A nanobody against ribosomal protein bL21

How does a binder cover a surface where greasy side chains lie right beside polar and charged ones? Burying hydrocarbon pays, but taking water away from an amide or an amine has a price. That was the problem posed by a patch of strands and an adjoining loop on bL21, a large ribosomal subunit protein from Bacillota.

The target sequence was: MYAVIVTGGKQFKVSEGDELEVEKLDAQVGDKVEIQYILKVDGEGMSTQTGVVTAEVLEHGKGDKIVVFKYKAKKNERRKNGHRQPFTRIRITSIA

The starting nanobody was: EVQLVESGGGLVQAGGSLRLSCVASGITLGNGLVAWYRQPPGNERDWVATIYGDMTFYADSVKGRFTVSRDNAKNTLYLQMNSLEPEDTATYYCWDKRYNIWGQGTLVTVSS

Modelled complex:
């Protein structure tokens, strides 16, 4: 069984026990949050009726993105780090 | 007038392939949720596959054998069916979630 959730403008295919990083949530580590799913698949069946996944907030953080400008002709070793993306790590605990 | 029209069904031997089409008119399929269902003779309508945006989802019984896709330029949903088995014999329907409409169905018969 899995569901498709939308959070932070991104879609995620999730099952119970999955851990994933999503756009930062306004919640404390250890909180349980509910996220609506668009659809749920259970073997041979698909449902688009309203429902939620429940997840536990595991941590908050910021990721690094590296945006690299490389100019062979200039021999310039300039690097430009990308914008850090705030994230929340969650574990899916149930799909209702 | 909003309408879904399936085509491409027919008789095929086990192990064979077919491609079904579902042409939409009066609506644009876009990135919406659109699905294939099938109804075996004397049975209820079963879910087969769904496309939503660029994501695809399949019933376990068809995973690895069937591929759902969408061509927005032609406003058409496709179902590529490979390695067909007699148990795949059914009338196949397409369904659009937004308008909750069904096509008329196209019959697929898989002979052993």
């Amino acid at each position: 069984m899995y569901a498709v959730i939308v959070t932070g403008g991104k879609q995620f295919k999730v099952s119970e026990g999955d851990e994933l990083e999503v756009e930062k949530l306004d919640a404390q580590v250890g909180d349980k949050v509910e996220i609506q799913y668009i659809l749920k698949v259970d073997g041979e069946g698909m449902s688009t009726q309203t429902g939620v996944v429940t997840a536990e907030v595991l941590e908050h953080g910021k990721g690094d993105k590296i945006v690299v400008f490389k100019y062979k002709a200039k021999k310039n070793e300039r690097r430009k780090n990308g914008h850090r993306q705030p994230f929340t790590r969650i574990r899916i605990t149930s799909i209702a | 007038e909003v309408q879904l029209v399936e085509s491409g069904g027919g008789l095929v031997q086990a192990g064979g392939s077919l491609r079904l089409s579902c042409v939409a008119s009066g609506i644009t399929l876009g990135n919406g949720l659109v699905a294939w269902y099938r109804q075996p003779p004397g049975n209820e309508r079963d879910w087969v596959a769904t496309i939503y945006g660029d994501m695809t989802f399949y019933a376990d019984s068809v995973k690895g054998r069937f591929t759902v896709s969408r061509d927005n330029a032609k406003n058409t949903l496709y179902l590529q069916m490979n390695s067909l088995e007699p148990e795949d014999t059914a009338t196949y329907y397409c369904w659009d979630k937004r308008y909750n409409i069904w096509g008329q169905g196209t019959l697929v018969t898989v002979s052993s």

Every verdict on binding, like every structure, came from a prediction and not a measurement. Numbering runs sequentially along each chain, without an antibody scheme. Each step mutated the best nanobody so far, called the parent.

The first step was F57L+Y58V in CDR2, and the modelled interface improved. Leucine kept the phenylalanine's contacts with target Y2 and L39 but traded V4 for K13. Position 58 only grazed the target before and after. A flexible aliphatic side chain may have suited this spot better than a ring, though the step did not separate the mutations. Both were carried forward.

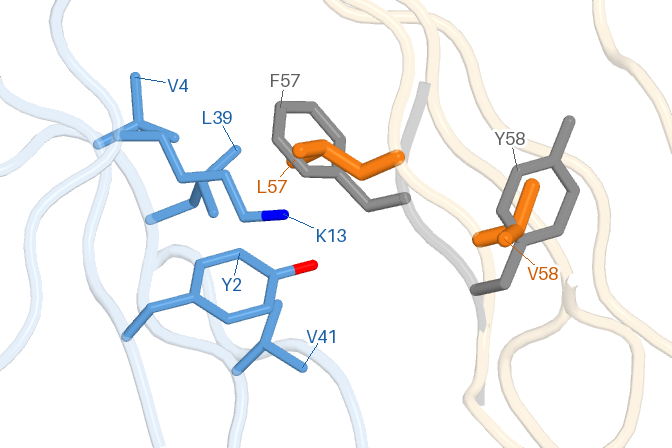
F57L+Y58V beside target Y2, V4, K13 and L39, with old side chains gray, new ones orange and target residues blue. Dashes in these pictures mark polar contacts in a single prediction; a bond that most other predictions lack is treated as absent in the text.

With T50D+W95D, predicted affinity fell sharply. In the parent, T50 of CDR2 rested against target M46, and W95 of CDR3 brushed M46 and T48. The variant could not be placed reliably. Carboxylates would probably pay heavily to shed water beside a methionine, and the lost tryptophan may also have mattered.

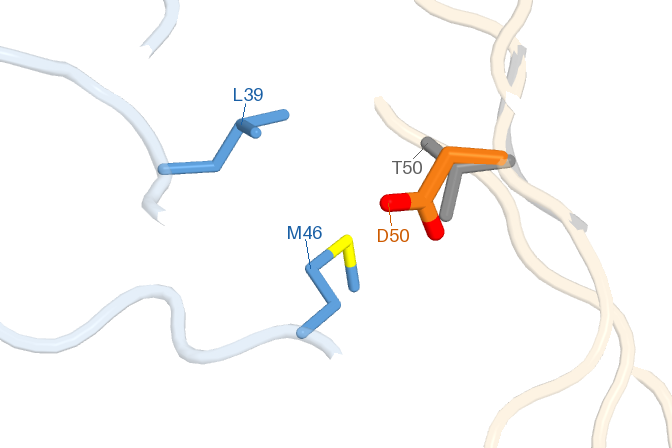
T50D laid onto the parent's pose, near target L39 and M46.

Next came L57F+K97G, which the calculation disfavored. The restored phenylalanine exchanged target K13 for V4, while glycine in CDR3 gave up the lysine's contact with target T48. Either loss could have been responsible, and the parent stayed.

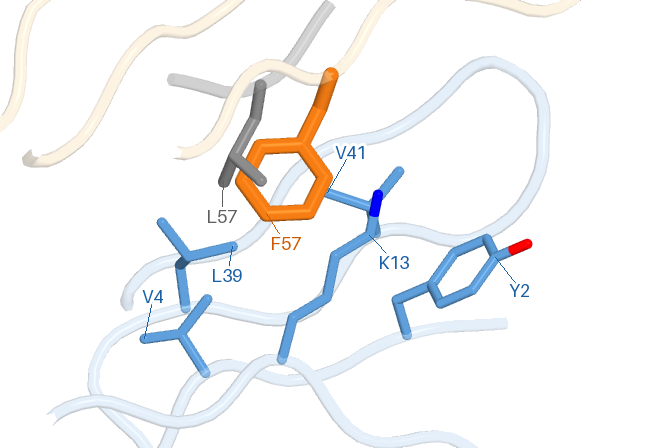
L57F among target Y2, V4, K13, L39 and V41.

G53E+L57F left predicted affinity about level. Phenylalanine made the same exchange as before, and glutamate in CDR2 lay against target Q11, which glycine had hardly reached. The added contact might have offset a cost at 57, but neither mutation was kept.

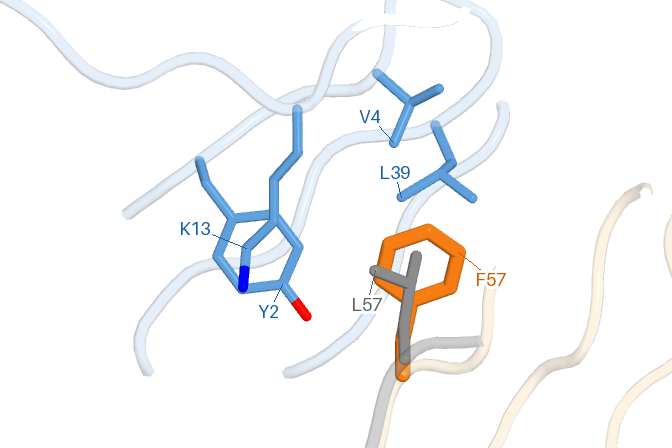
L57F with target Y2, V4, K13 and L39.

Y52I, alone in CDR2, raised predicted affinity. Tyrosine had pressed against target Q11 and I38, whereas isoleucine only skimmed them, so the contacts did not explain the gain. One possibility is that the long, hydroxyl-tipped ring had fitted awkwardly. This design became the parent.

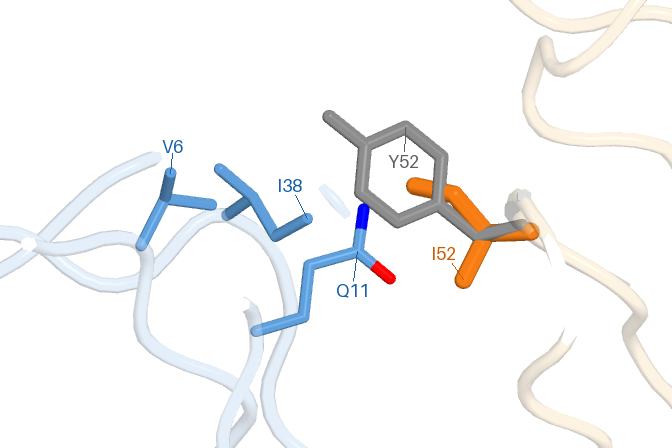
Y52I beside target V6, Q11 and I38.

The modelled interface deteriorated badly with I52Y+K97G. No dependable pose emerged, leaving no new contacts to read. The pair undid the favorable isoleucine and removed the lysine that had leaned on target T48, so both mutations plausibly contributed.

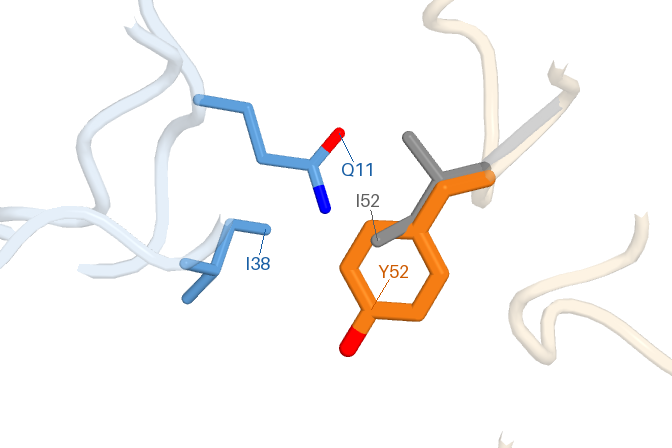
I52Y laid onto the parent's pose, near target Q11 and I38.

W95S+K97T, both in CDR3, was strongly disfavored by the calculation. The parent's tryptophan and lysine both lay against target T48, and the variant had no trustworthy placement. Short, polar side chains probably could not replace the surface of an indole and a long methylene chain.

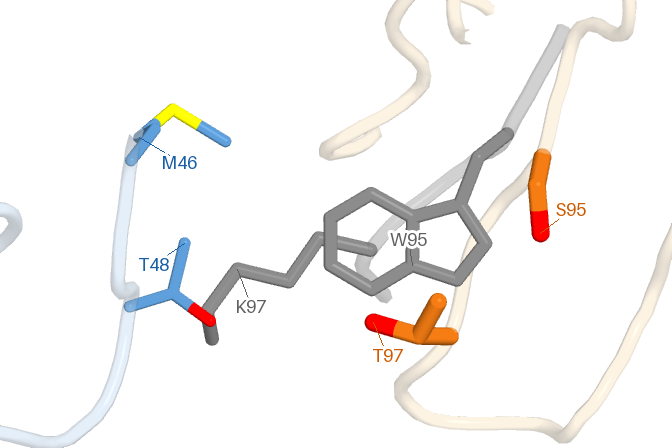
W95S+K97T laid onto the parent's pose, near target M46 and T48.

Back in CDR2, M55Y+V58I sent predicted affinity far down. Methionine had stretched across target V4, Q11, F12 and K13. Tyrosine added a hydrogen bond to the backbone of Q11 but lost V4, while position 58 still only grazed target Y2. The new bond apparently did not compensate, perhaps because a rigid ring followed this surface less well.

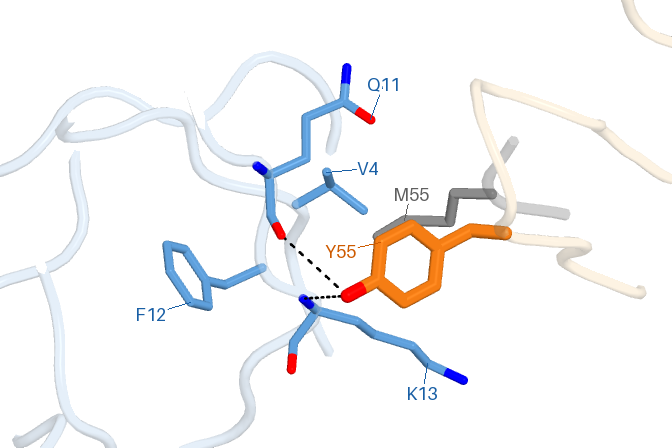
M55Y against target V4, Q11, F12 and K13.

Then L57F was tried by itself, and the modelled interface deteriorated markedly. The ring retained target Y2, K13 and L39 and even added V4, but the binder's M55 lost its hold on target F12 and K13. The bulkier residue may have disturbed its neighbor. Since it had been tolerated alongside Y52 and E53, its cost seemed to depend on the surrounding loop.

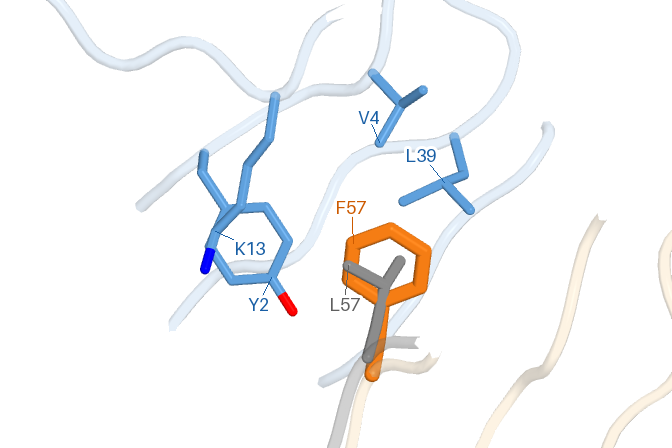
L57F next to target Y2, V4, K13 and L39.

Predicted affinity fell with M55V. Valine held on to target Q11 but no longer reached V4, F12 or K13, although the binder's L57 picked up V4. This single mutation suggested that being hydrophobic was not enough at 55, and that methionine's reach mattered.

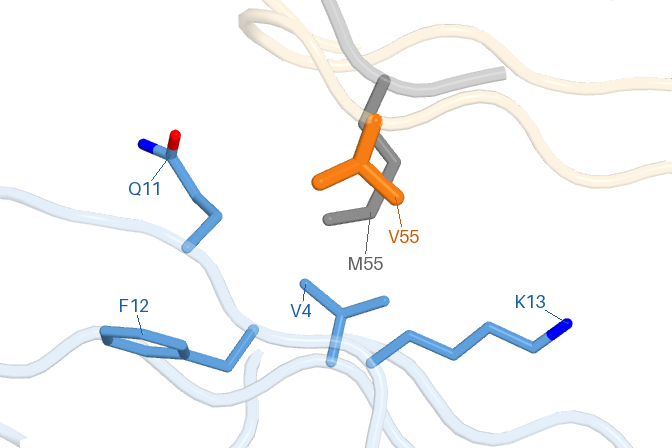
M55V beside target V4, Q11, F12 and K13.

The calculation heavily disfavored I52L+L57V. Leucine at 52 settled against target I38, while valine at 57 kept target Y2 and gained V41 but gave up K13 and L39. Shortening 57 was a plausible cause, though a cost at 52 could not be excluded.

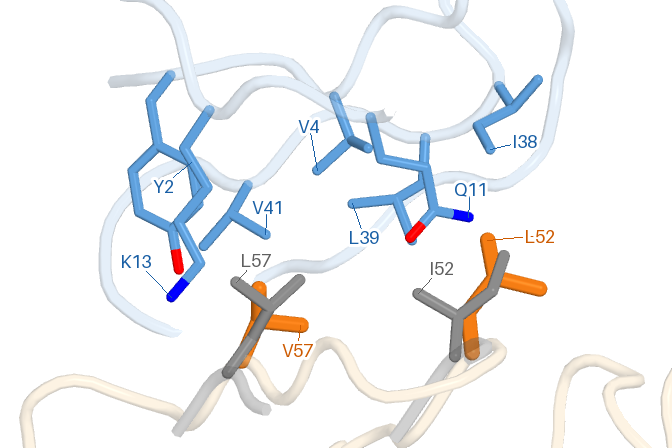
I52L+L57V among target Y2, Q11, K13, I38, L39 and V41.

With L57Y+V58I, the modelled interface deteriorated. Tyrosine left target Y2 and K13, lay on V4 and L39, and hydrogen-bonded to Q11, while 58 remained peripheral. The binder's I52 gained contacts, but its M55 lost target V4, F12 and K13, and its K63 came near the similarly charged K13. Again, new hydrogen bonds seemed a poor trade for methionine's packing.

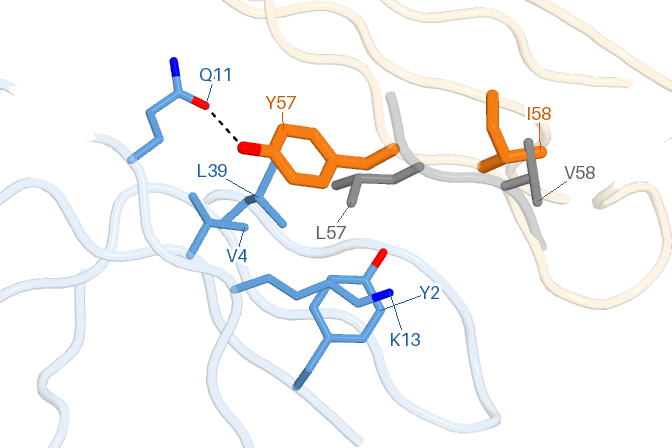
L57Y+V58I with target Y2, V4, Q11, K13 and L39.

I52T+K97R made no appreciable difference to predicted affinity. Threonine replaced isoleucine's light touch with a hydrogen bond to target Q11. Arginine stayed against target T48, as lysine had, and also bonded to its backbone. Such bonds may only have repaid the cost of displacing water, and the parent was retained.

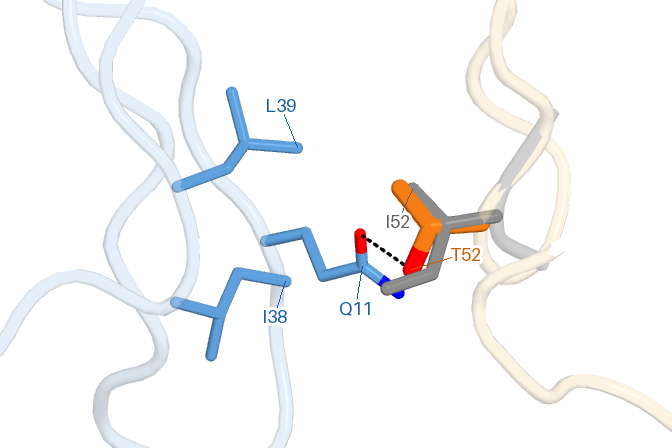
I52T near target Q11, I38 and L39.

After L57V+V58P, predicted affinity fell steeply. Valine kept only target Y2, once more losing K13 and L39, and proline merely brushed Y2, like its predecessor. Proline removes a backbone hydrogen-bond donor and could have distorted the binder's strand, adding to any cost of the shorter residue at 57.

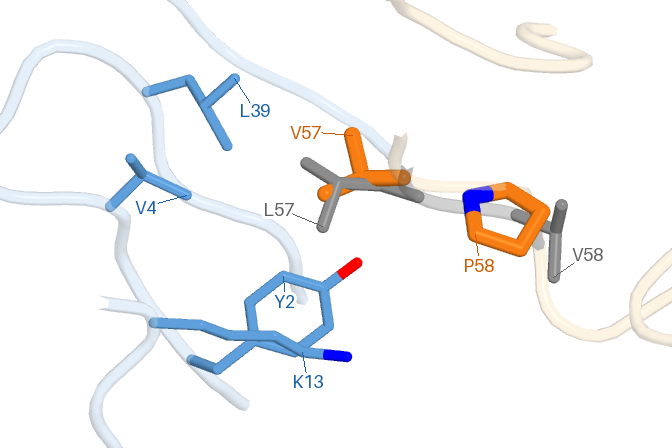
L57V+V58P beside target Y2, V4, K13 and L39.

L33P+L57N was strongly disfavored. In the parent, L33 of CDR1 touched target T48, and L57 sat among target Y2, K13 and L39. The variant's position was too uncertain to interpret. An amide in a largely nonpolar spot and a proline constraining CDR1 were both possible liabilities.

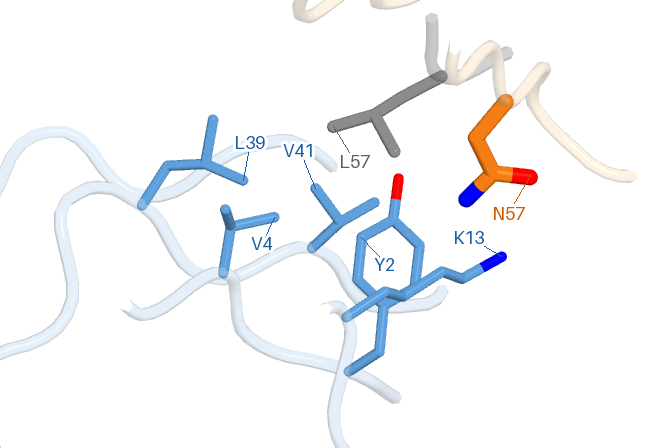
L57N laid onto the parent's pose, near target Y2, V4, K13 and L39.

Next was I52F+G53Y, and the modelled interface improved. Where isoleucine had only skimmed target Q11 and I38, phenylalanine packed against both and reached V4 and V6. Tyrosine at 53 added a contact with Q11 that glycine had lacked. A nonpolar ring seemed well matched to this cluster of branched hydrocarbons, though the gain belonged to the pair. Both entered the new parent.

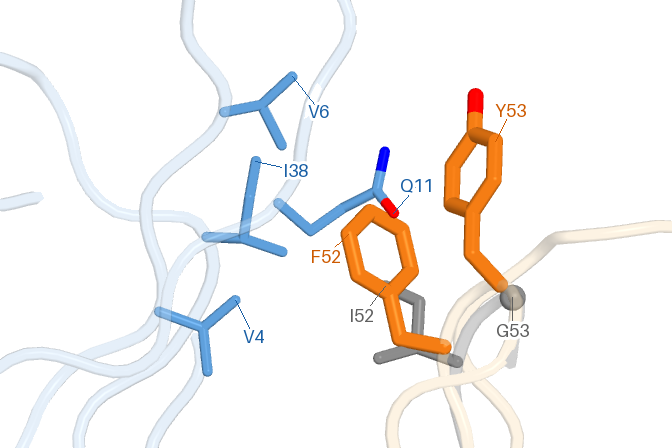
I52F+G53Y against target V4, V6, Q11 and I38.

M55E brought a large fall in predicted affinity. Methionine had spanned target V4, Q11, F12 and K13, whereas glutamate yielded no credible pose. A salt bridge to K13 might have looked tempting, but the penalty for placing a charge beside V4 and F12 probably dominated.

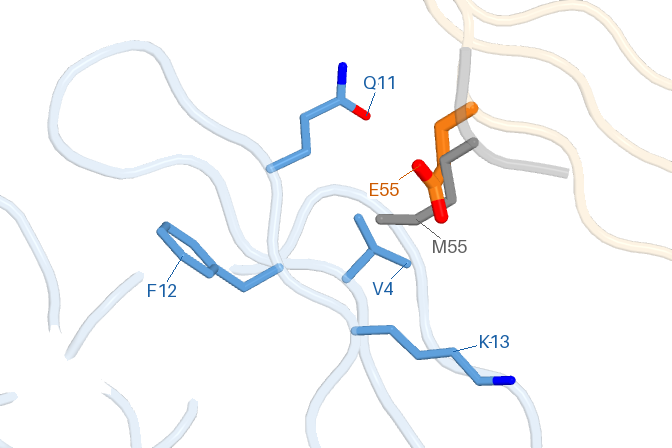
M55E with target V4, Q11, F12 and K13.

The calculation was essentially indifferent to Y53V. Valine lay against target Q11 as tyrosine had, although the binder's F52 lost target V4. Position 53 therefore did not appear to need a ring. The parent kept its tyrosine.

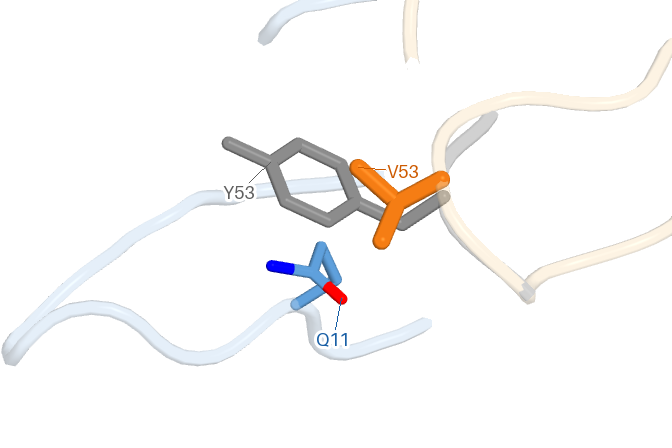
Y53V beside target Q11.

With F52Y+Y53A, predicted affinity fell. Tyrosine at 52 retained target Q11 and I38 but lost V4 and V6, and alanine scarcely reached Q11. This fitted the idea that a hydroxyl on the ring's tip was unwelcome near those valines, although trimming 53 could have shared the blame.

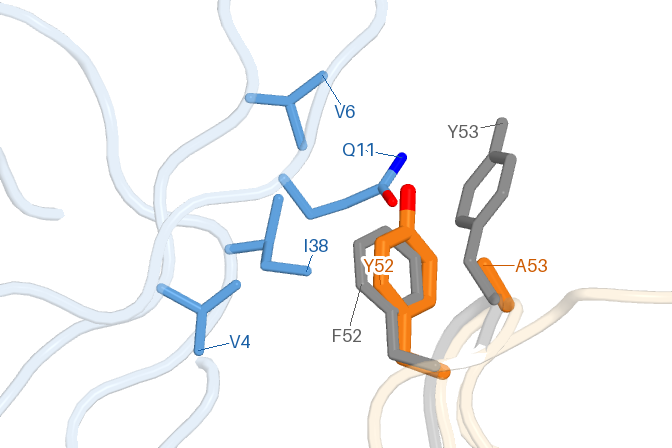
F52Y+Y53A among target V4, V6, Q11 and I38.

The best design was thus the parent produced by I52F+G53Y. Relative to the start it carried Y52F+G53Y+F57L+Y58V, its predicted affinity was far higher, and its interface was modelled with confidence.

Its sequence was: EVQLVESGGGLVQAGGSLRLSCVASGITLGNGLVAWYRQPPGNERDWVATIFYDMTLVADSVKGRFTVSRDNAKNTLYLQMNSLEPEDTATYYCWDKRYNIWGQGTLVTVSS

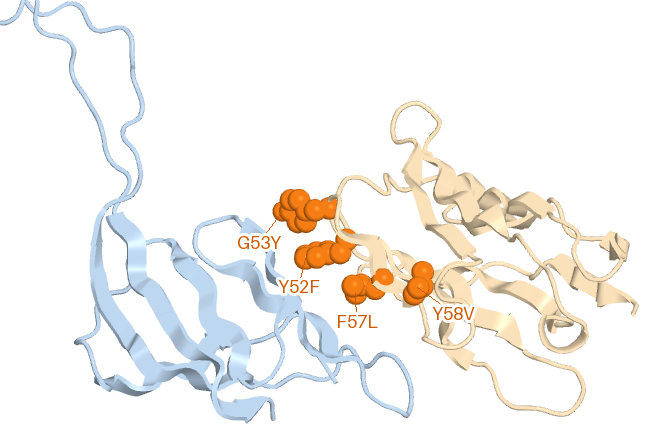
The whole final complex, with the target pale blue, the binder pale orange and side chains that differ from the start as orange spheres.

So what did this target want? The predictions favored a largely nonpolar CDR2 fitted across its strands. That meant phenylalanine at 52 against target V4, V6, Q11 and I38; a long, flexible methionine at 55 across V4 and Q11 to K13; and leucine at 57 among Y2, K13 and L39. At 53, tyrosine or valine served about equally against target Q11. Toward the target's loop, the binder's framework W47, which was never varied, covered V41, G45 and M46, while its T50 met M46 and its long K97 met T48.

The predictions disfavored a shorter or negatively charged residue at 55, tyrosine at 52 and, in most settings, a ring at 57. On the less certain evidence of paired mutations, they also argued against tyrosine at 55, valine or asparagine at 57, aspartate at 50, proline at 33 or 58, and small residues at 95 or 97. Overall, they favored nonpolar side chains of matching size and shape, and no variant that added hydrogen bonds to the target came out ahead.